# Side-chain replacements in a minibinder against a CENP-V/GFA domain protein

The target was a CENP-V/GFA domain-containing protein from Alphaproteobacteria.

Target sequence: MSEQHEGGCLCGATRYVFSGAPRFAIRCYCRDCQRVSGGGHAPQIAVGRDGLTVTGALKIHRRTAESGSDLEFGFCGECGSPLTKSTSRAPEIAFLYVGSLDNPAIVAEFKPVFEAARQPWDQG

Starting binder sequence: GISPEQLVLVAKTLEPEVVQDARFFLEEAVKTGDKDVIREVVKHLKKSKNPKVKALVKEYADKYLNNQ

Backbone model:
């Protein structure tokens, strides 16, 4: 009964499908999200990992957070588009960057987070 | 707004490294008026290795969960 949604990278080499509604949607203003997205913030949705399938040229950059948790940043190995993020603190969840959705309009509302790092030129 | 269930999940998945961001999640939890939500947010933020965040979390736990 779950609705399916799709997305992928700029070049088409990496695609994903997930089912069900996003668990939540955020606009993250932290410096890591600025660097990953190349903008002032990174709109992203949290989805259940069980319903997420990624195919193609996904490449993973891994790092350890200050808390000791493992972070994984998924991007297309051909074109570099940022696509996914995950944390060992919540293995049941994956984040998808909203700009990678085929239909970003399925996300109606975002909650801003980590606004302490918001750049003055990023109003809105 | 963010539902209490979403707030707990956000706190679980996001790892604030600065006191100001951790305070934001703690204040949002307090606004719910639900001690179970506060307890869950405290539980996840406690994992921070930043001593200033640890101190802040203890302050909120003492104020809102232990009623001291």
């Amino acid at each position: 009964m779950s609705e399916q949604h799709e997305g992928g990278c700029l070049c088409g080499a990496t695609r994903y499908v997930f089912s069900g509604a996003p668990r939540f949607a955020i606009r993250c203003y932290c410096r890591d999200c600025q660097r990953v997205s190349g903008g002032g913030h990174a709109p992203q949705i949290a989805v259940g990992r069980d319903g997420l399938t990624v195919t193609g040229a996904l490449k993973i950059h891994r790092r350890t957070a200050e808390s000791g948790s493992d972070l994984e940043f998924g991007f297309c190995g051909e074109c570099g588009s940022p696509l996914t993020k995950s944390t060992s603190r919540a293995p049941e969840i994956a984040f998808l960057y909203v700009g990678s959705l085929d239909n970003p309009a399925i996300v109606a509302e975002f909650k801003p987070v980590f606004e302490a790092a918001r750049q003055p030129w990023d109003q809105g | 707004g963010i539902s209490p269930e979403q707030l707990v999940l956000v706190a679980k998945t996001l790892e604030p490294e600065v006191v100001q961001d951790a305070r934001f999640f703690l204040e949002e939890a307090v606004k719910t008026g639900d001690k179970d939500v506060i307890r869950e947010v405290v539980k996840h933020l406690k994992k921070s290795k930043n001593p200033k965040v640890k101190a802040l979390v203890k302050e909120y736990a003492d104020k809102y969960l232990n009623n001291q």

All structures and binding effects described here came from a structure prediction model, and none was measured in a laboratory.

## Round 1: Ile2 to tyrosine

Tyrosine in place of Ile2, in the binder's N-terminal loop, was predicted to improve binding. Both side chains lay against target Lys111, so that contact did not explain the gain. Elsewhere, binder Asp21 gained hydrogen bonds to the backbone of target Glu115 and Ala116, and binder Phe25 reached target Val113, suggesting better seating overall. This variant became the current lead.

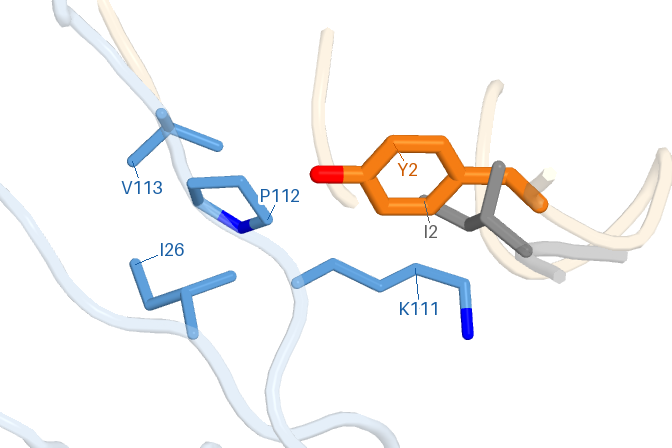
Tyrosine (orange) in place of Ile2 (gray), with target Ile26, Lys111, Pro112 and Val113 in blue. These views use one predicted model apiece and draw its polar contacts as dashes; the text goes by what most predictions agree on, which may be fewer bonds.

## Round 2: Ala11 to glutamine

Glutamine in place of Ala11, in helix 1, left predicted binding about the same. Either residue hydrogen-bonded to target Arg89 through its backbone, which requires no particular side chain. A few contacts shifted elsewhere without net benefit, and alanine stayed.

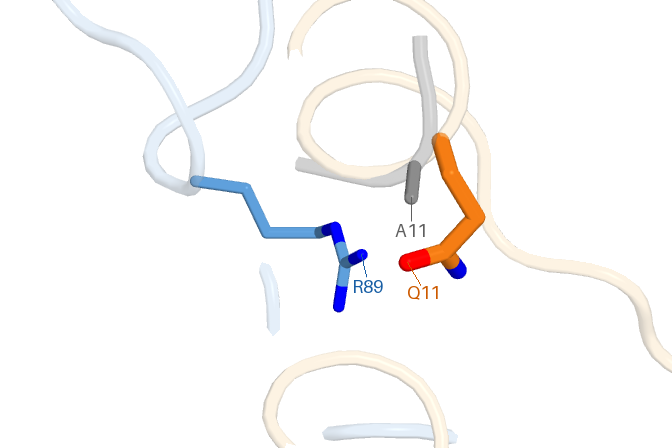
Glutamine in place of Ala11, with target Arg89.

## Round 3: Asn50 to lysine

Lysine in place of Asn50, in the loop after helix 3, was predicted to improve binding greatly. Asparagine had no steady partner on the target, whereas lysine formed a salt bridge with target Glu66. A close approach between that carboxylate and binder Glu17 also disappeared, so attraction apparently replaced repulsion. Lys50 joined Tyr2 in the current lead.

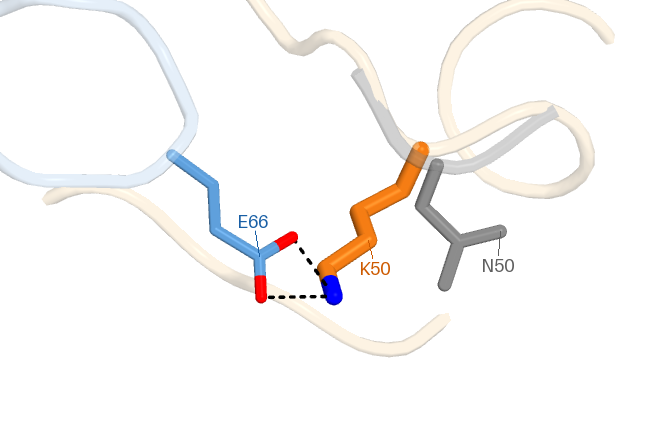
Lysine in place of Asn50, with target Glu66.

## Round 4: Leu9 to glutamine

With glutamine in place of Leu9, in helix 1, predicted binding was severely impaired. Leucine had nestled against target Arg23, Phe24 and Ile93, and glutamine retained only Phe24. A polar amide was probably a poor match for this largely hydrophobic patch. Leucine was kept.

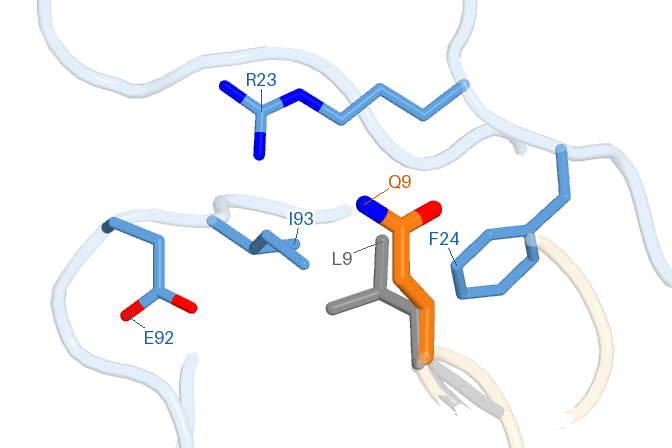
Glutamine in place of Leu9, with target Arg23, Phe24, Glu92 and Ile93.

## Round 5: Leu45 to tryptophan

Tryptophan in place of Leu45, in helix 3, was predicted to impair binding. Leucine had made no consistent target contact, and the indole reached target Phe114. Although the binder's N-terminus also gained contacts, its Ala11 and Lys12 lost their backbone hydrogen bonds to target Arg89, and Lys12 lost its salt bridge to target Glu92. The extra bulk seemed to shift the binder at helix 1's expense, and the replacement was dropped.

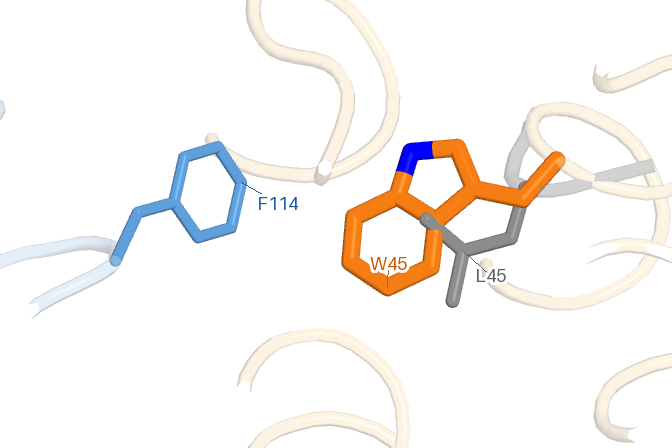
Tryptophan in place of Leu45, with target Phe114 and the earlier binder superposed on the new pose.

## Round 6: Tyr2 to glutamine

Glutamine in place of Tyr2 sharply impaired modelled binding. It still touched target Lys111, and the only change elsewhere, binder Lys47 no longer lying near the like-charged target Arg89, should not have hurt. The contacts left the decline unexplained, though losing the ring's broad surface may have mattered. Tyrosine remained.

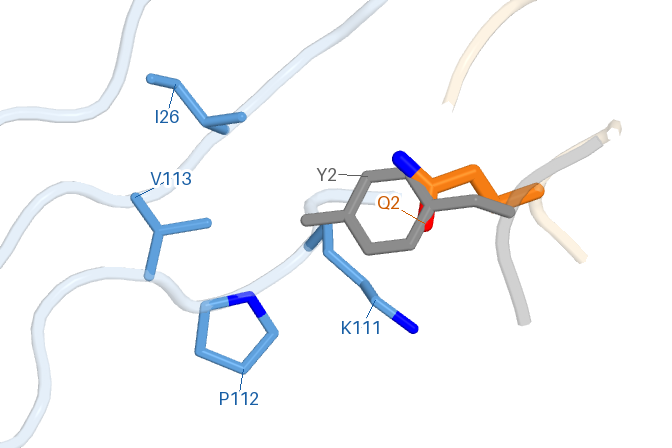
Glutamine in place of Tyr2, with target Ile26, Lys111, Pro112 and Val113.

## Round 7: Lys49 to glutamine

Glutamine in place of Lys49, in the loop after helix 3, made no appreciable difference to predicted binding. Lysine had rested against target Glu66 and Ser67, while glutamine touched only Glu66. The positive charge here, which had formed no salt bridge, appeared dispensable. The current lead was unchanged.

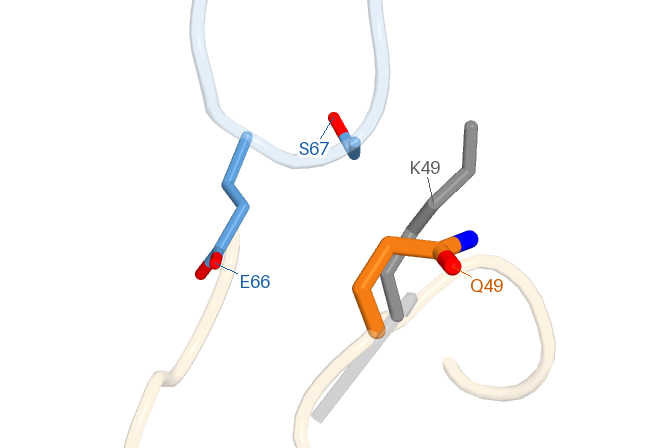
Glutamine in place of Lys49, with target Glu66 and Ser67.

## Round 8: Lys12 to aspartate

Aspartate in place of Lys12, in helix 1, was predicted to impair binding severely. Lysine had lain along target Arg89 and Ala90, hydrogen-bonded to Arg89 through its backbone and formed a salt bridge with target Glu92. The variant could not be placed reliably, so its contacts were unknown, but a short acidic side chain would plausibly repel Glu92. Lysine was retained.

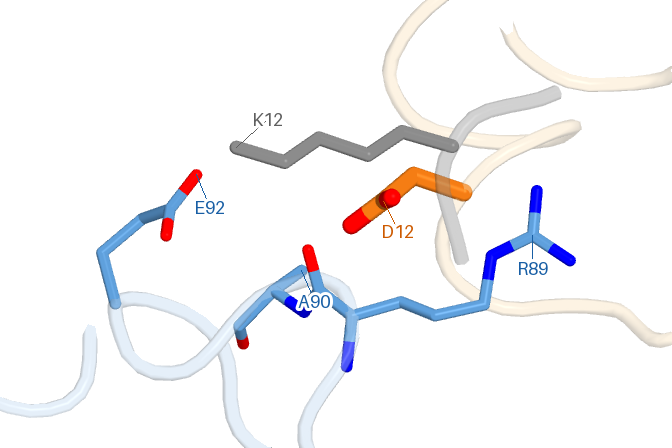
Aspartate in place of Lys12, superposed on the earlier design's pose, with target Arg89, Ala90 and Glu92.

## Round 9: Leu14 to isoleucine

Isoleucine in place of Leu14, in the loop after helix 1, greatly impaired computed binding. Leucine had fitted against target Ile26, Val113 and Phe114, whereas the variant's position on the target was uncertain. Since the two residues are hydrophobic isomers, shape was the likely cause: branching next to the backbone may have spoiled the fit or strained the loop. Leucine stayed.

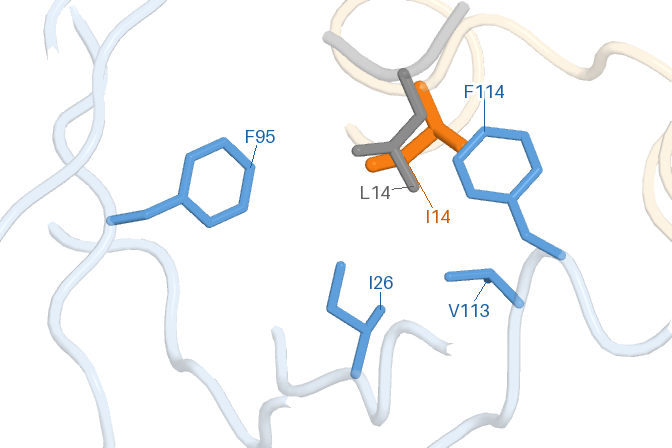
Isoleucine in place of Leu14, with target Ile26, Phe95, Val113 and Phe114.

## Round 10: Gln20 to tryptophan

With tryptophan in place of Gln20, in helix 2, binding was predicted to be strongly impaired. The indole kept glutamine's contact with target Ala116 and added target Glu115, so no lost contact accounted for the result. A bulky ring may have been ill suited beside an acidic loop residue. The replacement was set aside.

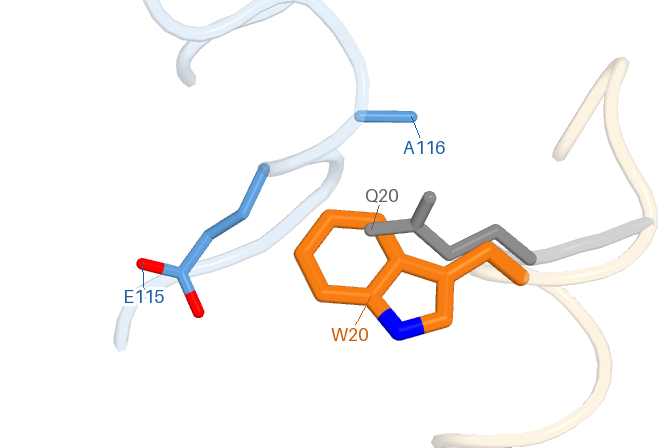
Tryptophan in place of Gln20, with target Glu115 and Ala116.

## Round 11: Tyr2 to phenylalanine

Phenylalanine in place of Tyr2 was predicted to improve binding. The ring stayed against target Lys111 and now also met target Ile26 and Val113. Without a hydroxyl needing water or a hydrogen-bond partner, it could presumably settle closer to these nonpolar strand residues. The current lead now carried Phe2 and Lys50.

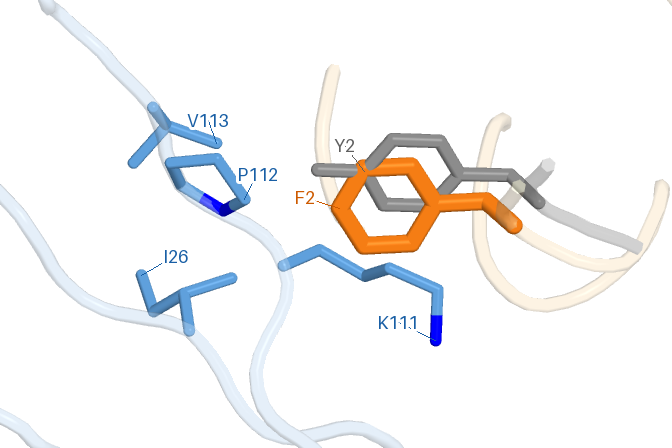
Phenylalanine in place of Tyr2, with target Ile26, Lys111, Pro112 and Val113.

## Round 12: Asp21 to glutamate

Glutamate in place of Asp21, in helix 2, badly impaired predicted binding. Aspartate had touched target Phe114 and Ala116 and hydrogen-bonded to the backbone of target Glu115 and Ala116. Glutamate kept only the Phe114 contact, while binder Pro16 left target Phe114 and binder Phe25 left target Val113. The extra methylene probably carried the carboxylate out of hydrogen-bonding position. Aspartate was kept.

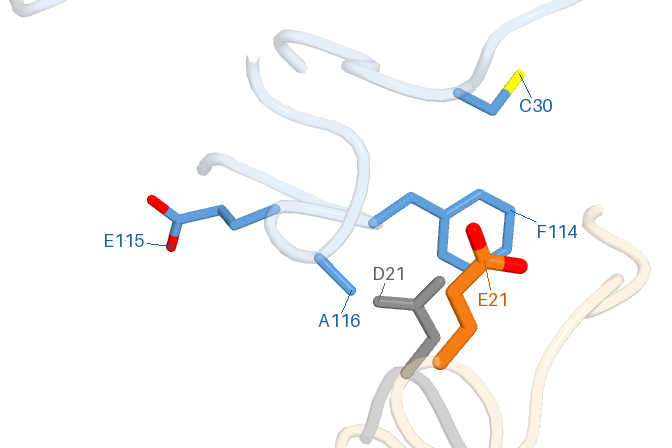
Glutamate in place of Asp21, with target Cys30, Phe114, Glu115 and Ala116.

## Round 13: Phe25 to tyrosine

Tyrosine in place of Phe25, in helix 2, was predicted to impair binding. The ring held on to target Phe114 but lost target Val113, and binder Gln20 and Asp21 no longer rested against target Ala116. Accommodating the hydroxyl may have nudged the helix, and a new contact between binder Leu14 and target Phe95 did not compensate. Phenylalanine remained.

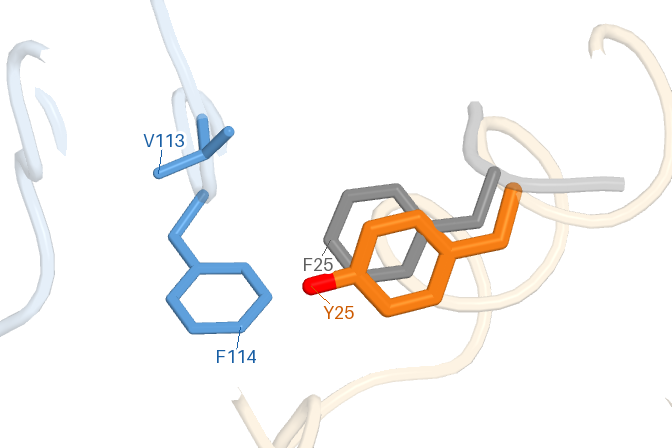
Tyrosine in place of Phe25, with target Val113 and Phe114.

## Round 14: Phe2 to asparagine

Asparagine in place of Phe2 impaired modelled binding by a wide margin. The contacts with target Ile26, Lys111 and Val113 vanished with nothing stable in their stead, and binder Asp21 sat less snugly against target Ala116. As with glutamine, a polar amide seemed unable to substitute for an aromatic ring. The current lead kept Phe2.

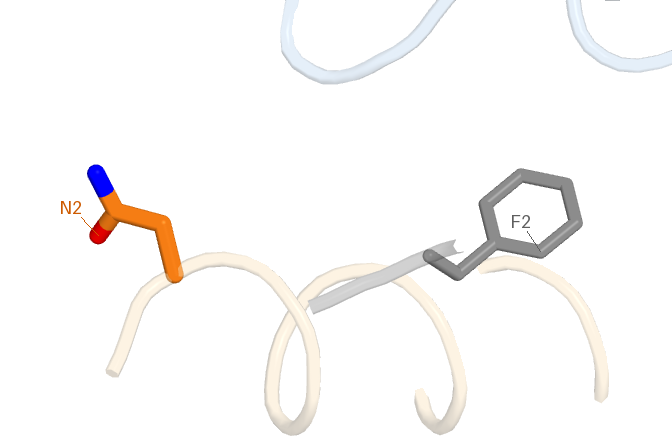
Asparagine in place of Phe2, with the earlier binder superposed on the new pose.

## Round 15: Glu15 to serine

Serine in place of Glu15, in the loop after helix 1, was predicted to impair binding. Glutamate had hydrogen-bonded to target Ser67 and Ser69 and lain against target Arg89 in a salt bridge. Serine hydrogen-bonded to Ser67 and Arg89, and the backbone of binder Leu14 gained a bond to Arg89. These apparently did not make up for the lost charge and reach, and glutamate stayed.

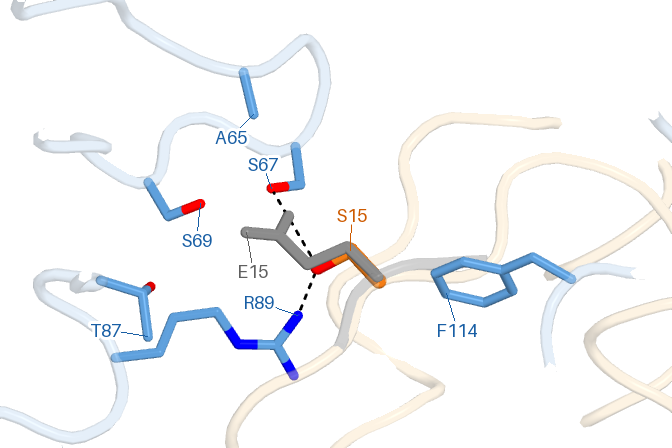
Serine in place of Glu15, with target residues including Ser67, Ser69, Thr87 and Arg89.

## Round 16: Lys49 to arginine

With arginine in place of Lys49, predicted binding was essentially unchanged. In the current lead, lysine touched only target Ser67. Arginine kept that contact, hydrogen-bonded to the serine's backbone and reached target Glu66. Together with the glutamine result, this suggested a tolerant position where extra contacts mattered little. The replacement was not adopted.

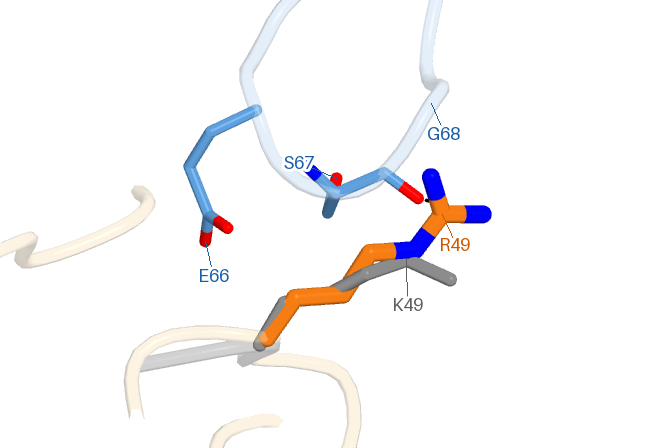
Arginine in place of Lys49, with target Glu66, Ser67 and Gly68.

## The final design and what the target wants

The best design carried phenylalanine in place of Ile2 and lysine in place of Asn50, which together were predicted to improve binding greatly over the start.

Final binder sequence: GFSPEQLVLVAKTLEPEVVQDARFFLEEAVKTGDKDVIREVVKHLKKSKKPKVKALVKEYADKYLNNQ

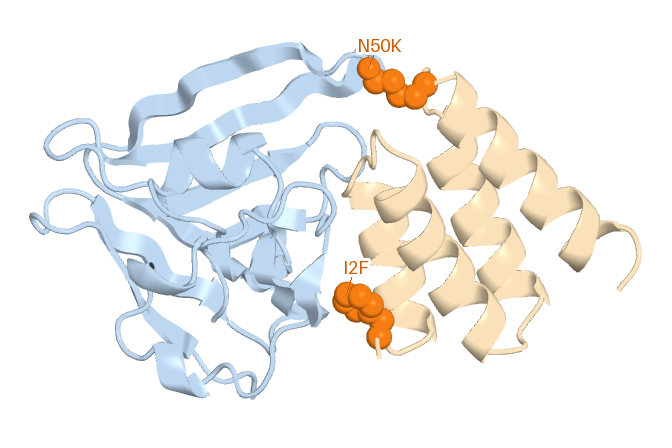
The whole final complex, with the target pale blue, the binder pale orange and the changed side chains, Phe2 and Lys50, as orange spheres.

The predictions favored well-fitted nonpolar side chains over the target's hydrophobic surface: binder Phe2 against target Ile26, Lys111 and Val113, binder Leu9 against target Phe24 and Ile93, and binder Leu14 and Phe25 against target Val113 and Phe114.

They also favored complementary charges, pairing binder Lys12, Glu15 and Lys50 with target Glu92, Arg89 and Glu66, respectively. Binder position 21 did best with aspartate's short carboxylate, bonded to the backbone of target Glu115 and Ala116.

Binder positions 11 and 49 tolerated the replacements tried. The predictions argued against polar amides at 2 and 9, tryptophan at 20 and 45, aspartate at 12 and serine at 15. Even the conservative choices of isoleucine at 14, glutamate at 21 and tyrosine at 25 were disfavored, suggesting that exact shape and length mattered alongside chemical class.